Fitting a nanobody to a dinoflagellate EF-hand protein

This site poses a problem of mixed chemistry. Its helices display aromatic side chains, which gain from being buried, while charged groups and loop backbone lie close by and lose their water when covered. A binder has to satisfy both at once. Our target is an EF-hand domain-containing protein from Dinophyceae, and our binder is a nanobody, numbered sequentially along its chain. Every structure and binding outcome here is a computer prediction, and none is measured.

The target: MGAKHGKPADAKKMLAAIDMDSPDKADKKCDEMFAKFDKDKSGKLTGAEFDALLKEVVGYAKAEFATKFPEGSPYGDDMLNEWVKAWLDPDGNGCDKEEMKTGIKFIVNYND

The starting nanobody: EVQLVESGGGLVQAGGSLRLSCVASGIPVARLALAWYRQPPGNERDWVATIVGGLIYYADSVKGRFTVSRDNAKNTLYLQMNSLEPEDTATYYCWDHMFQIWGQGTLVTVSS

Folding the sequences together gives this model.
């Protein structure tokens, strides 16, 4: 049981459903989301702006992830919300647009 | 590439404590939906605990004795195991739900 590359198929399906399933599409969608929510154009969403982004992304994710967490763990809307939040803001300092783009492209380009 | 490497296993007497580490590479540990599993000798792999964002869940058999935490600066997931019993003897694995990656495991032996 050594370390090996995983199978992010569920994450890729969610990204496809929201038109982010290539690097160019991911960049475009991130730019659109930040144009919508980033009022001060800082490239980072905090506070109410972050909450709005989080709500939108969680809405997309529910269709794809509701039953897909691994066996044995209790899962529900709270866990999905927390996972999306952790992806958008892993350091707790707000969602940085370039970090978001990088994270999504990592999933898109990941070899199964 | 995403990799998980466990360490910290060893021989410990019943009633003792041990802290396991799971070092992630390739992606910030905070972005992962992570779990600890254990495989007792000659048995199937059992779920121990899950951490996603700020939410943590535990199997009934370890509640109150085991604690999961993350250190984002060290990109490490921890499992603090207290009040160890011989039944806790197992190889302990960390697992990532998104990439479905196992670490190599670290052996914990609890002697009476």
């Amino acid at each position: 049981m050594g370390a090996k590359h995983g199978k992010p198929a569920d994450a890729k399906k969610m990204l496809a459903a929201i038109d982010m399933d290539s690097p160019d599409k991911a960049d475009k969608k991130c730019d659109e989301m930040f144009a919508k929510f980033d009022k001060d154009k800082s490239g980072k969403l905090t506070g109410a702006e972050f909450d709005a982004l989080l709500k939108e992304v969680v809405g997309y994710a529910k269709a794809e992830f509701a039953t897909k967490f691994p066996e044995g763990s209790p899962y529900g809307d709270d866990m999905l919300n927390e996972w999306v939040k952790a992806w958008l803001d892993p350091d707790g300092n707000g969602c940085d647009k370039e970090e978001m783009k990088t994270g999504i492209k990592f999933i898109v380009n990941y070899n199964d | 590439e995403v990799q998980l490497v466990e360490s910290g296993g060893g021989l410990v007497q019943a009633g003792g404590s041990l802290r396991l580490s799971c070092v992630a590479s390739g992606i910030p540990v905070a972005r992962l939906a992570l779990a600890w599993y254990r495989q007792p000798p000659g048995n199937e792999r059992d779920w121990v605990a899950t951490i996603v964002g700020g939410l943590i869940y535990y199997a009934d058999s370890v509640k109150g004795r085991f604690t999961v935490s993350r250190d984002n600066a060290k990109n490490t997931l921890y499992l603090q195991m207290n009040s160890l019993e011989p039944e806790d003897t197992a190889t302990y694995y960390c697992w990532d739900h998104m990439f479905q990656i196992w670490g190599q495991g670290t052996l914990v032996t609890v002697s009476s």

At the outset, the binder's CDR1 lies against target W83, W87 and F106, and its CDR2 covers target M79 and E82. In CDR3, M98 meets target W83, W87 and I107, and F99 meets target P8, F106 and Y110. Each variant is built on, and compared with, the best design so far, which we call the baseline.

1. The predicted effect of H97N on binding is favorable. In CDR3, the histidine has no steady contact, whereas the asparagine rests against target F69 and W83. Binder Y37 also gains a hydrogen bond to the backbone of target P70. The smaller side chain may let the surfaces settle closer together. H97N enters the baseline.

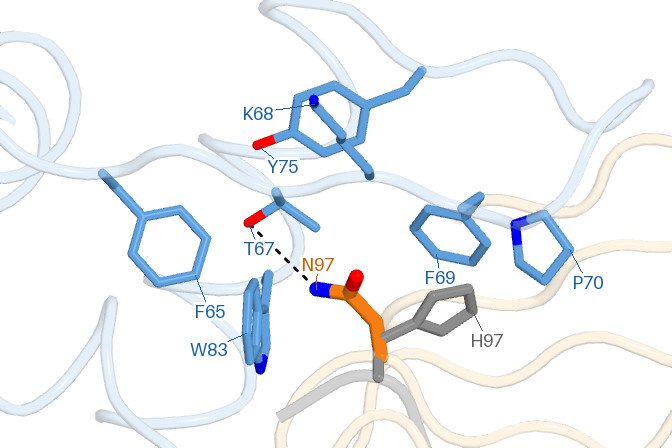
H97N, with the old side chain in gray, the new one in orange and target residues, including F69 and W83, in blue. Throughout, dashed lines are the polar contacts of just the one model drawn; the description keeps to bonds found in a majority of the models.

2. In the V52I/N97F variant, predicted recognition of the target is poorer. In CDR2, I52 trades target E82 for F69, while F97 adds target F65 and K68. But binder A35 and T50 lose target F69, and the Y37 hydrogen bond disappears. The added bulk may displace neighboring contacts, though we cannot say which substitution is responsible. We keep neither.

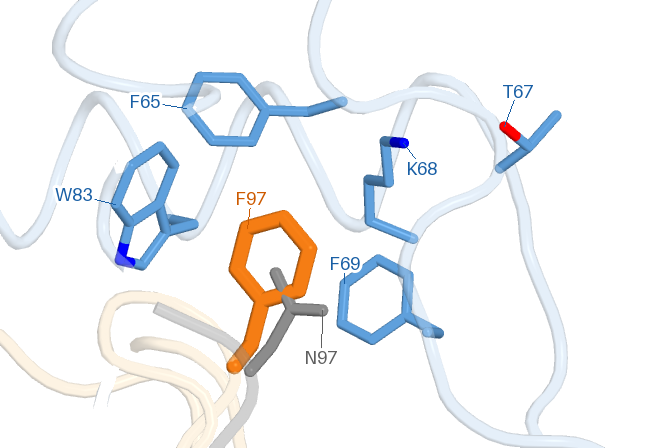
N97F beside target F65, K68, F69 and W83.

3. The L55R/M98F change seems to hurt predicted binding badly. Locally it looks attractive: R55 in CDR2 forms salt bridges with target D78 and E82, and F98 keeps the methionine's partners and adds target A11. Yet binder Y37 and W47 lose their hydrogen bonds to target P70 and S73. One or both larger side chains may shift the fit, and the baseline stands.

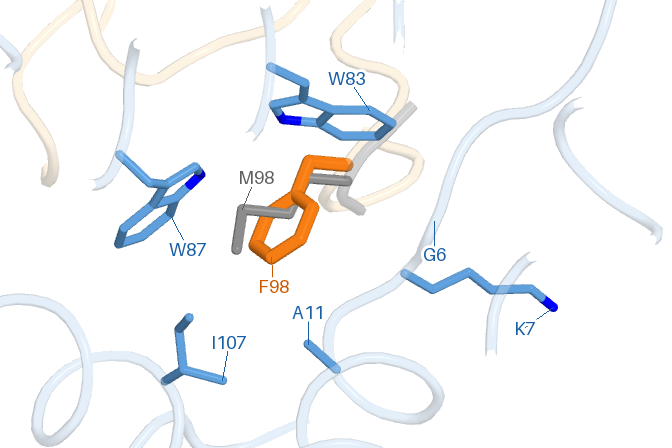
M98F among target A11, W83, W87 and I107.

4. The computed effect of F99Y/I101V on binding is strongly detrimental. In the baseline, F99 nestles among target G6, P8, F106 and Y110 and shares a backbone hydrogen bond with target K7, while I101 only grazes target K4, H5 and G6. The variant has no reliable placement. Suspicion falls on the better-connected position 99, but this pair cannot settle that. Both are dropped.

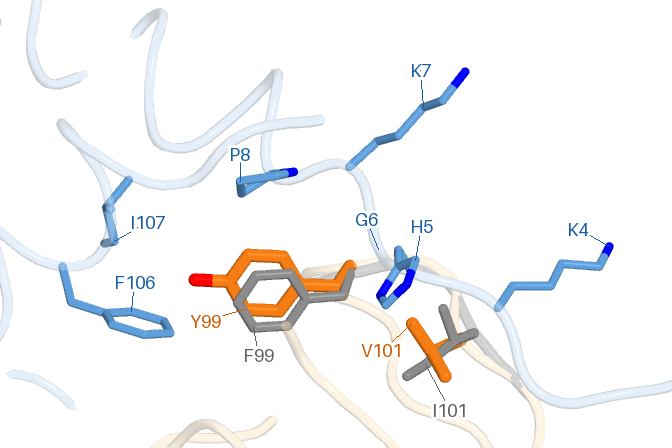
F99Y/I101V laid onto the earlier design's pose, near target K4, H5, P8 and F106.

5. In the A33K/F99A variant, modelled recognition is far poorer. A33 in CDR1 ordinarily sits against target F69 and W83, an awkward spot for a long, charged lysine, and alanine at 99 removes the ring that meets target F106 and Y110. Either could explain why no dependable complex emerges, and we retain neither.

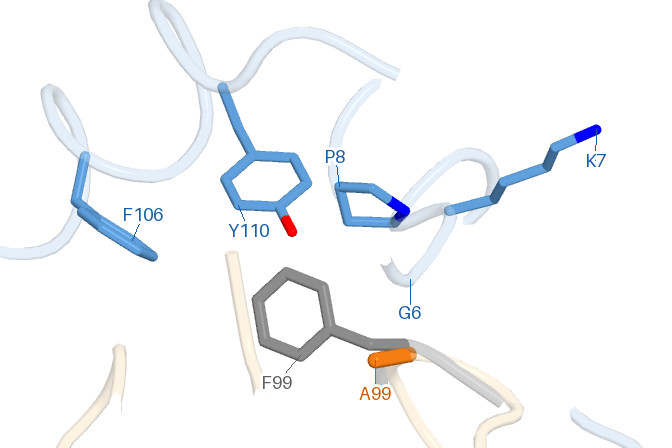
F99A superimposed on the earlier design's pose, with target P8, F106 and Y110.

6. The L55F change seems to hurt a great deal in the prediction. The leucine lies against target D78 and E82; with phenylalanine, the binding geometry becomes uncertain. Since the arginine variant also fares badly, this spot may have little room for anything larger. Leucine stays.

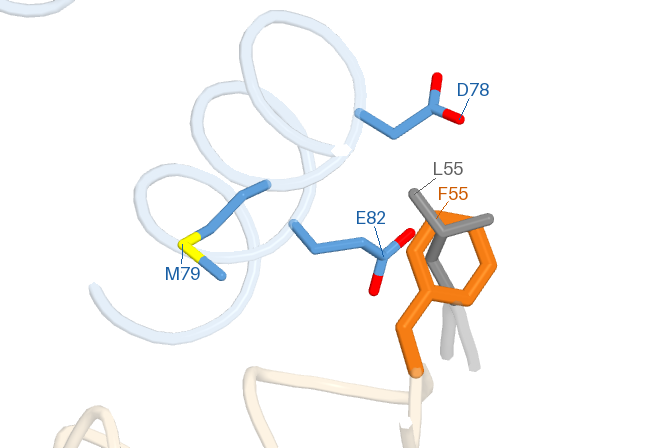
L55F near target D78, M79 and E82.

7. The predicted effect of F99E on binding is severely detrimental, and no trustworthy arrangement is found. This time position 99 changes alone. A carboxylate is costly to strip of water and probably cannot replace a ring among target P8, F106 and Y110. We keep the phenylalanine.

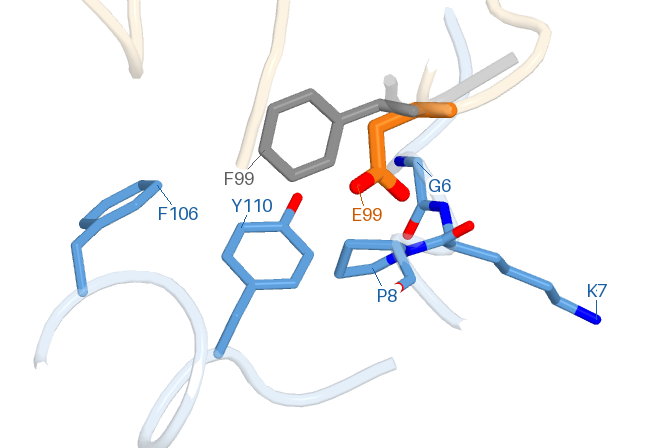
F99E overlaid on the earlier design's pose, beside target P8, F106 and Y110.

8. In the I27L variant, predicted recognition is poorer. Both isomers touch target W87 and F106 from CDR1, but with leucine, binder A35 loses target F69 and binder F99 loses its backbone bond to target K7. The local contacts do not explain this, although branching may matter for loop shape. Isoleucine remains.

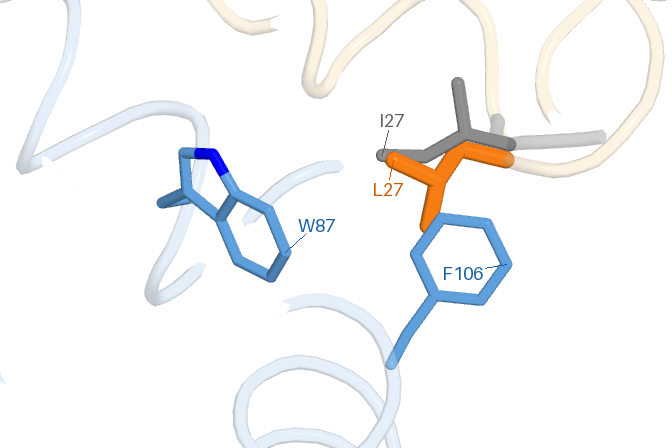
I27L against target W87 and F106.

9. The Y57K change seems to help predicted binding. In CDR2, the tyrosine touches target P74 and M79 and hydrogen-bonds to target D78. The lysine keeps M79, forms a salt bridge with target D77 and bonds to the backbone of target S73. Binder A33, A35 and T50 now engage target Y75, while some contacts with target F69, P70 and W87 lapse. A flexible cation plausibly suits this acidic loop, and Y57K joins H97N in the baseline.

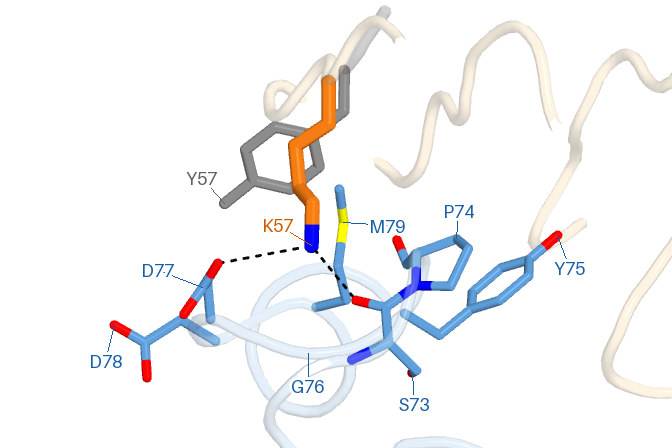
Y57K beside the target loop containing S73, Y75, D77 and D78.

10. The modelled effect of G26I on binding is detrimental. In CDR1, the glycine merely brushes target F106, and the isoleucine makes real contact. However, binder V2 loses that same ring, and binder R31 loses its hydrogen bond to the backbone of target E99. The new contact may come at its neighbors' expense, so glycine stays.

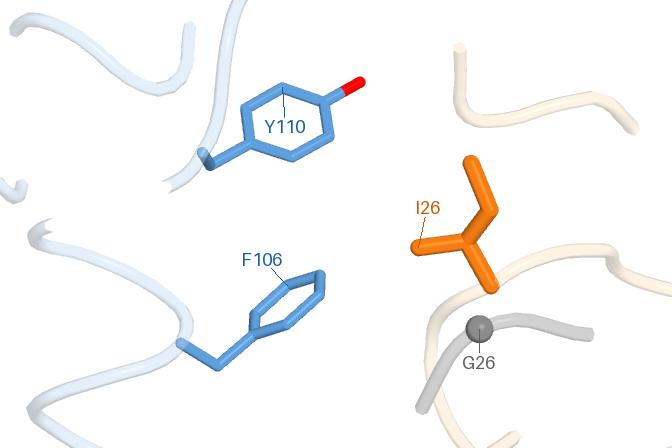
G26I near target F106 and Y110.

11. In the I101Y variant, computed recognition is poorer. Where the isoleucine hardly reaches target K4 and G6, the tyrosine lies along target A3, K4 and H5 and hydrogen-bonds to the K4 backbone. The contacts offer no explanation for the decline, and the substitution is set aside.

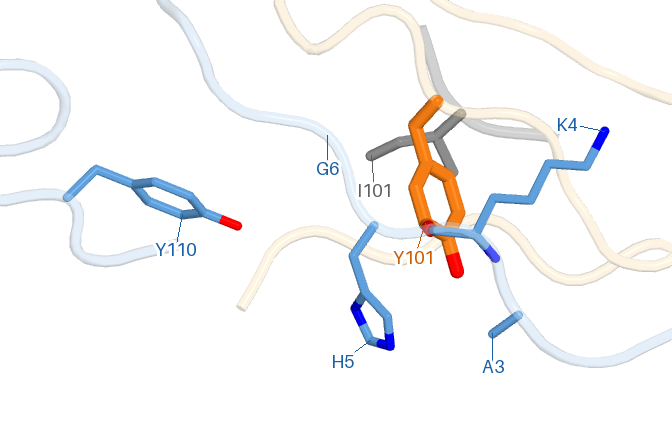
I101Y alongside target A3, K4 and H5.

12. The L34D/I101H change seems to hurt predicted binding severely. In CDR1, D34 makes a backbone hydrogen bond to target Y75, which the leucine scarcely touches, while H101 has no lasting contact. Position 34 usually points into a nanobody's core, where a charge could be disruptive, but that is an inference from a double substitution. The baseline is unchanged.

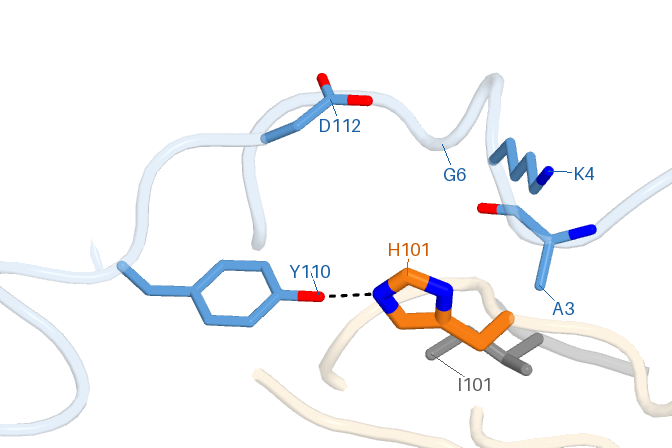
I101H with target A3, K4, G6 and Y110.

13. The predicted effect of G54L on binding is about neutral. This CDR2 position hydrogen-bonds to target E82 through its backbone, and leucine preserves that bond without adding a contact of its own. Binder T50 gains a bond to the backbone of target P74, to no clear benefit. We stay with the baseline.

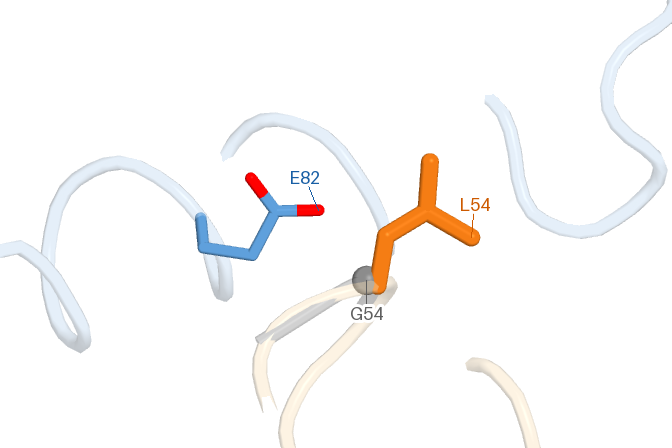
G54L next to target E82.

14. In the L34R/G54Y variant, predicted recognition is far poorer, with no credible docking. Before the change, L34 skims target Y75 and G54 bonds to target E82. Both variants carrying a charge at 34 do badly, which fits the idea of a disturbed core, though the tyrosine could also contribute. Neither is kept.

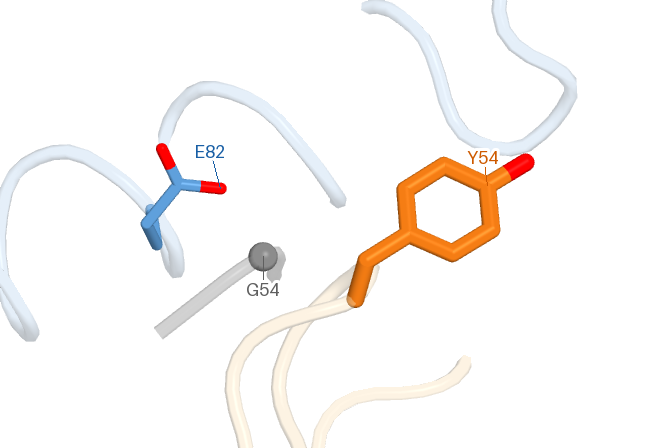
G54Y near target E82.

15. The G26N/N97T change seems to hurt modelled binding. N26, like glycine, only grazes target F106. T97 gives up the asparagine's hydrogen bond to the backbone of target K68 for one to target Y75, and binder A33 and A35 lose contacts with that tyrosine. The threonine may upset this network, or position 26 may need glycine's flexibility. We discard the pair.

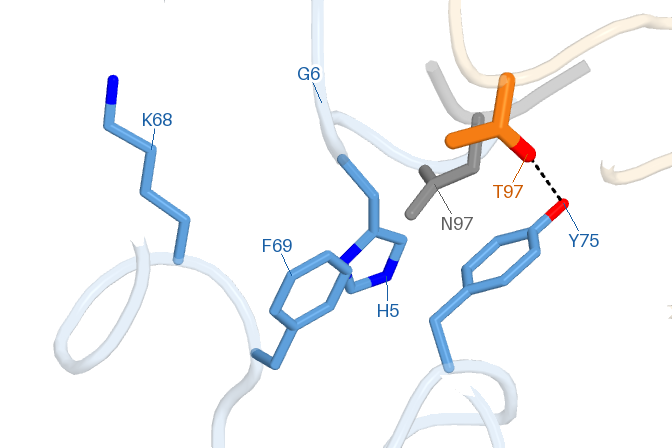
N97T among target K68, F69 and Y75.

16. The computed effect of F99Y on binding is strongly detrimental. Phenylalanine here contacts target P8, F106, I107 and Y110, whereas tyrosine holds only Y110. One added hydroxyl is enough, which suggests a snug, nonpolar pocket and agrees with every other replacement at 99. The baseline stands.

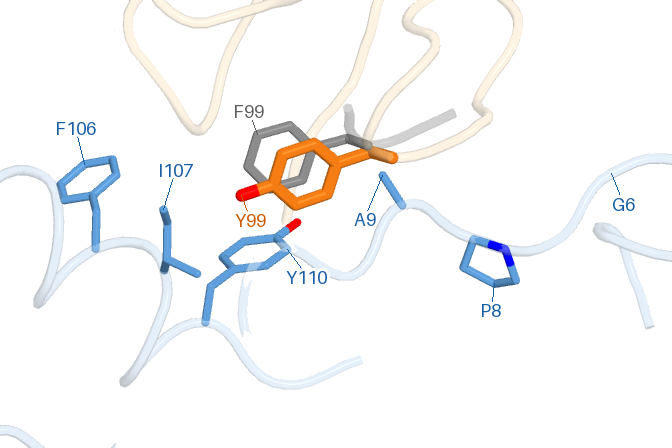
F99Y with target P8, F106, I107 and Y110.

17. In the G54K/I101L variant, predicted recognition is better. K54 keeps the backbone bond to target E82 and shows no salt bridge. L101 lies against target K4, H5 and G6, closer than the isoleucine, and binder F99 regains target G6. Improved packing or a broad attraction to the acidic patch could be responsible, but neither substitution is tested alone. Both are carried forward.

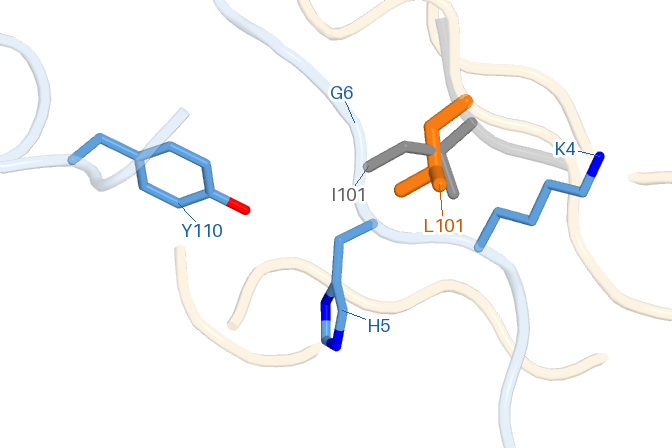
I101L against target K4, H5 and G6.

The best design is therefore H97N/Y57K/G54K/I101L, with a confidently modelled interface and predicted binding far better than at the start.

Its sequence: EVQLVESGGGLVQAGGSLRLSCVASGIPVARLALAWYRQPPGNERDWVATIVGKLIKYADSVKGRFTVSRDNAKNTLYLQMNSLEPEDTATYYCWDNMFQLWGQGTLVTVSS

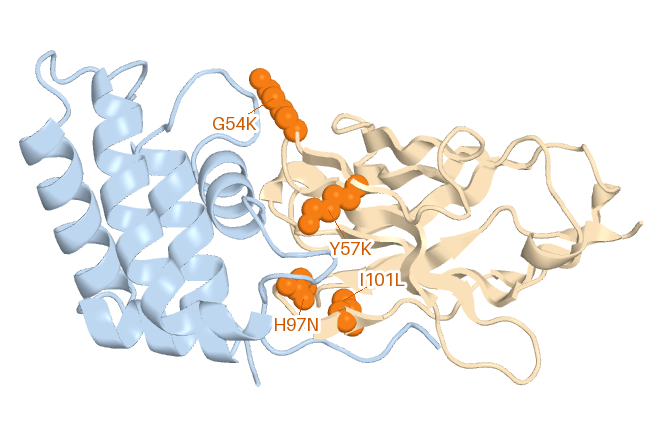
The final complex, with the target in pale blue, the binder in pale orange and the substituted side chains as orange spheres.

What does this target want from a binder? The predictions favor a nonpolar center, with F99 against target P8 and Y110, M98 against target W83 and I107, and I27 against target F106. Binder R31 ties into the backbone of target W87 and E99. Around target Y75, they favor small side chains at binder 33 and 35 and an asparagine at 97 that reaches the backbone of target K68. Along the acidic stretch, they favor a lysine at binder 57 for target D77, a leucine at 55, and a backbone bond from 54 to target E82. Lysine at 54 and leucine at 101 are supported only as a pair.

The predictions argue against replacing binder F99, even with tyrosine, and against an aromatic ring at 55 or 101 or a bulky side chain at 26. Charge at 34 is also suspect, although it is never tested alone. Throughout, a new contact has to be weighed against what the rest of the interface gives up.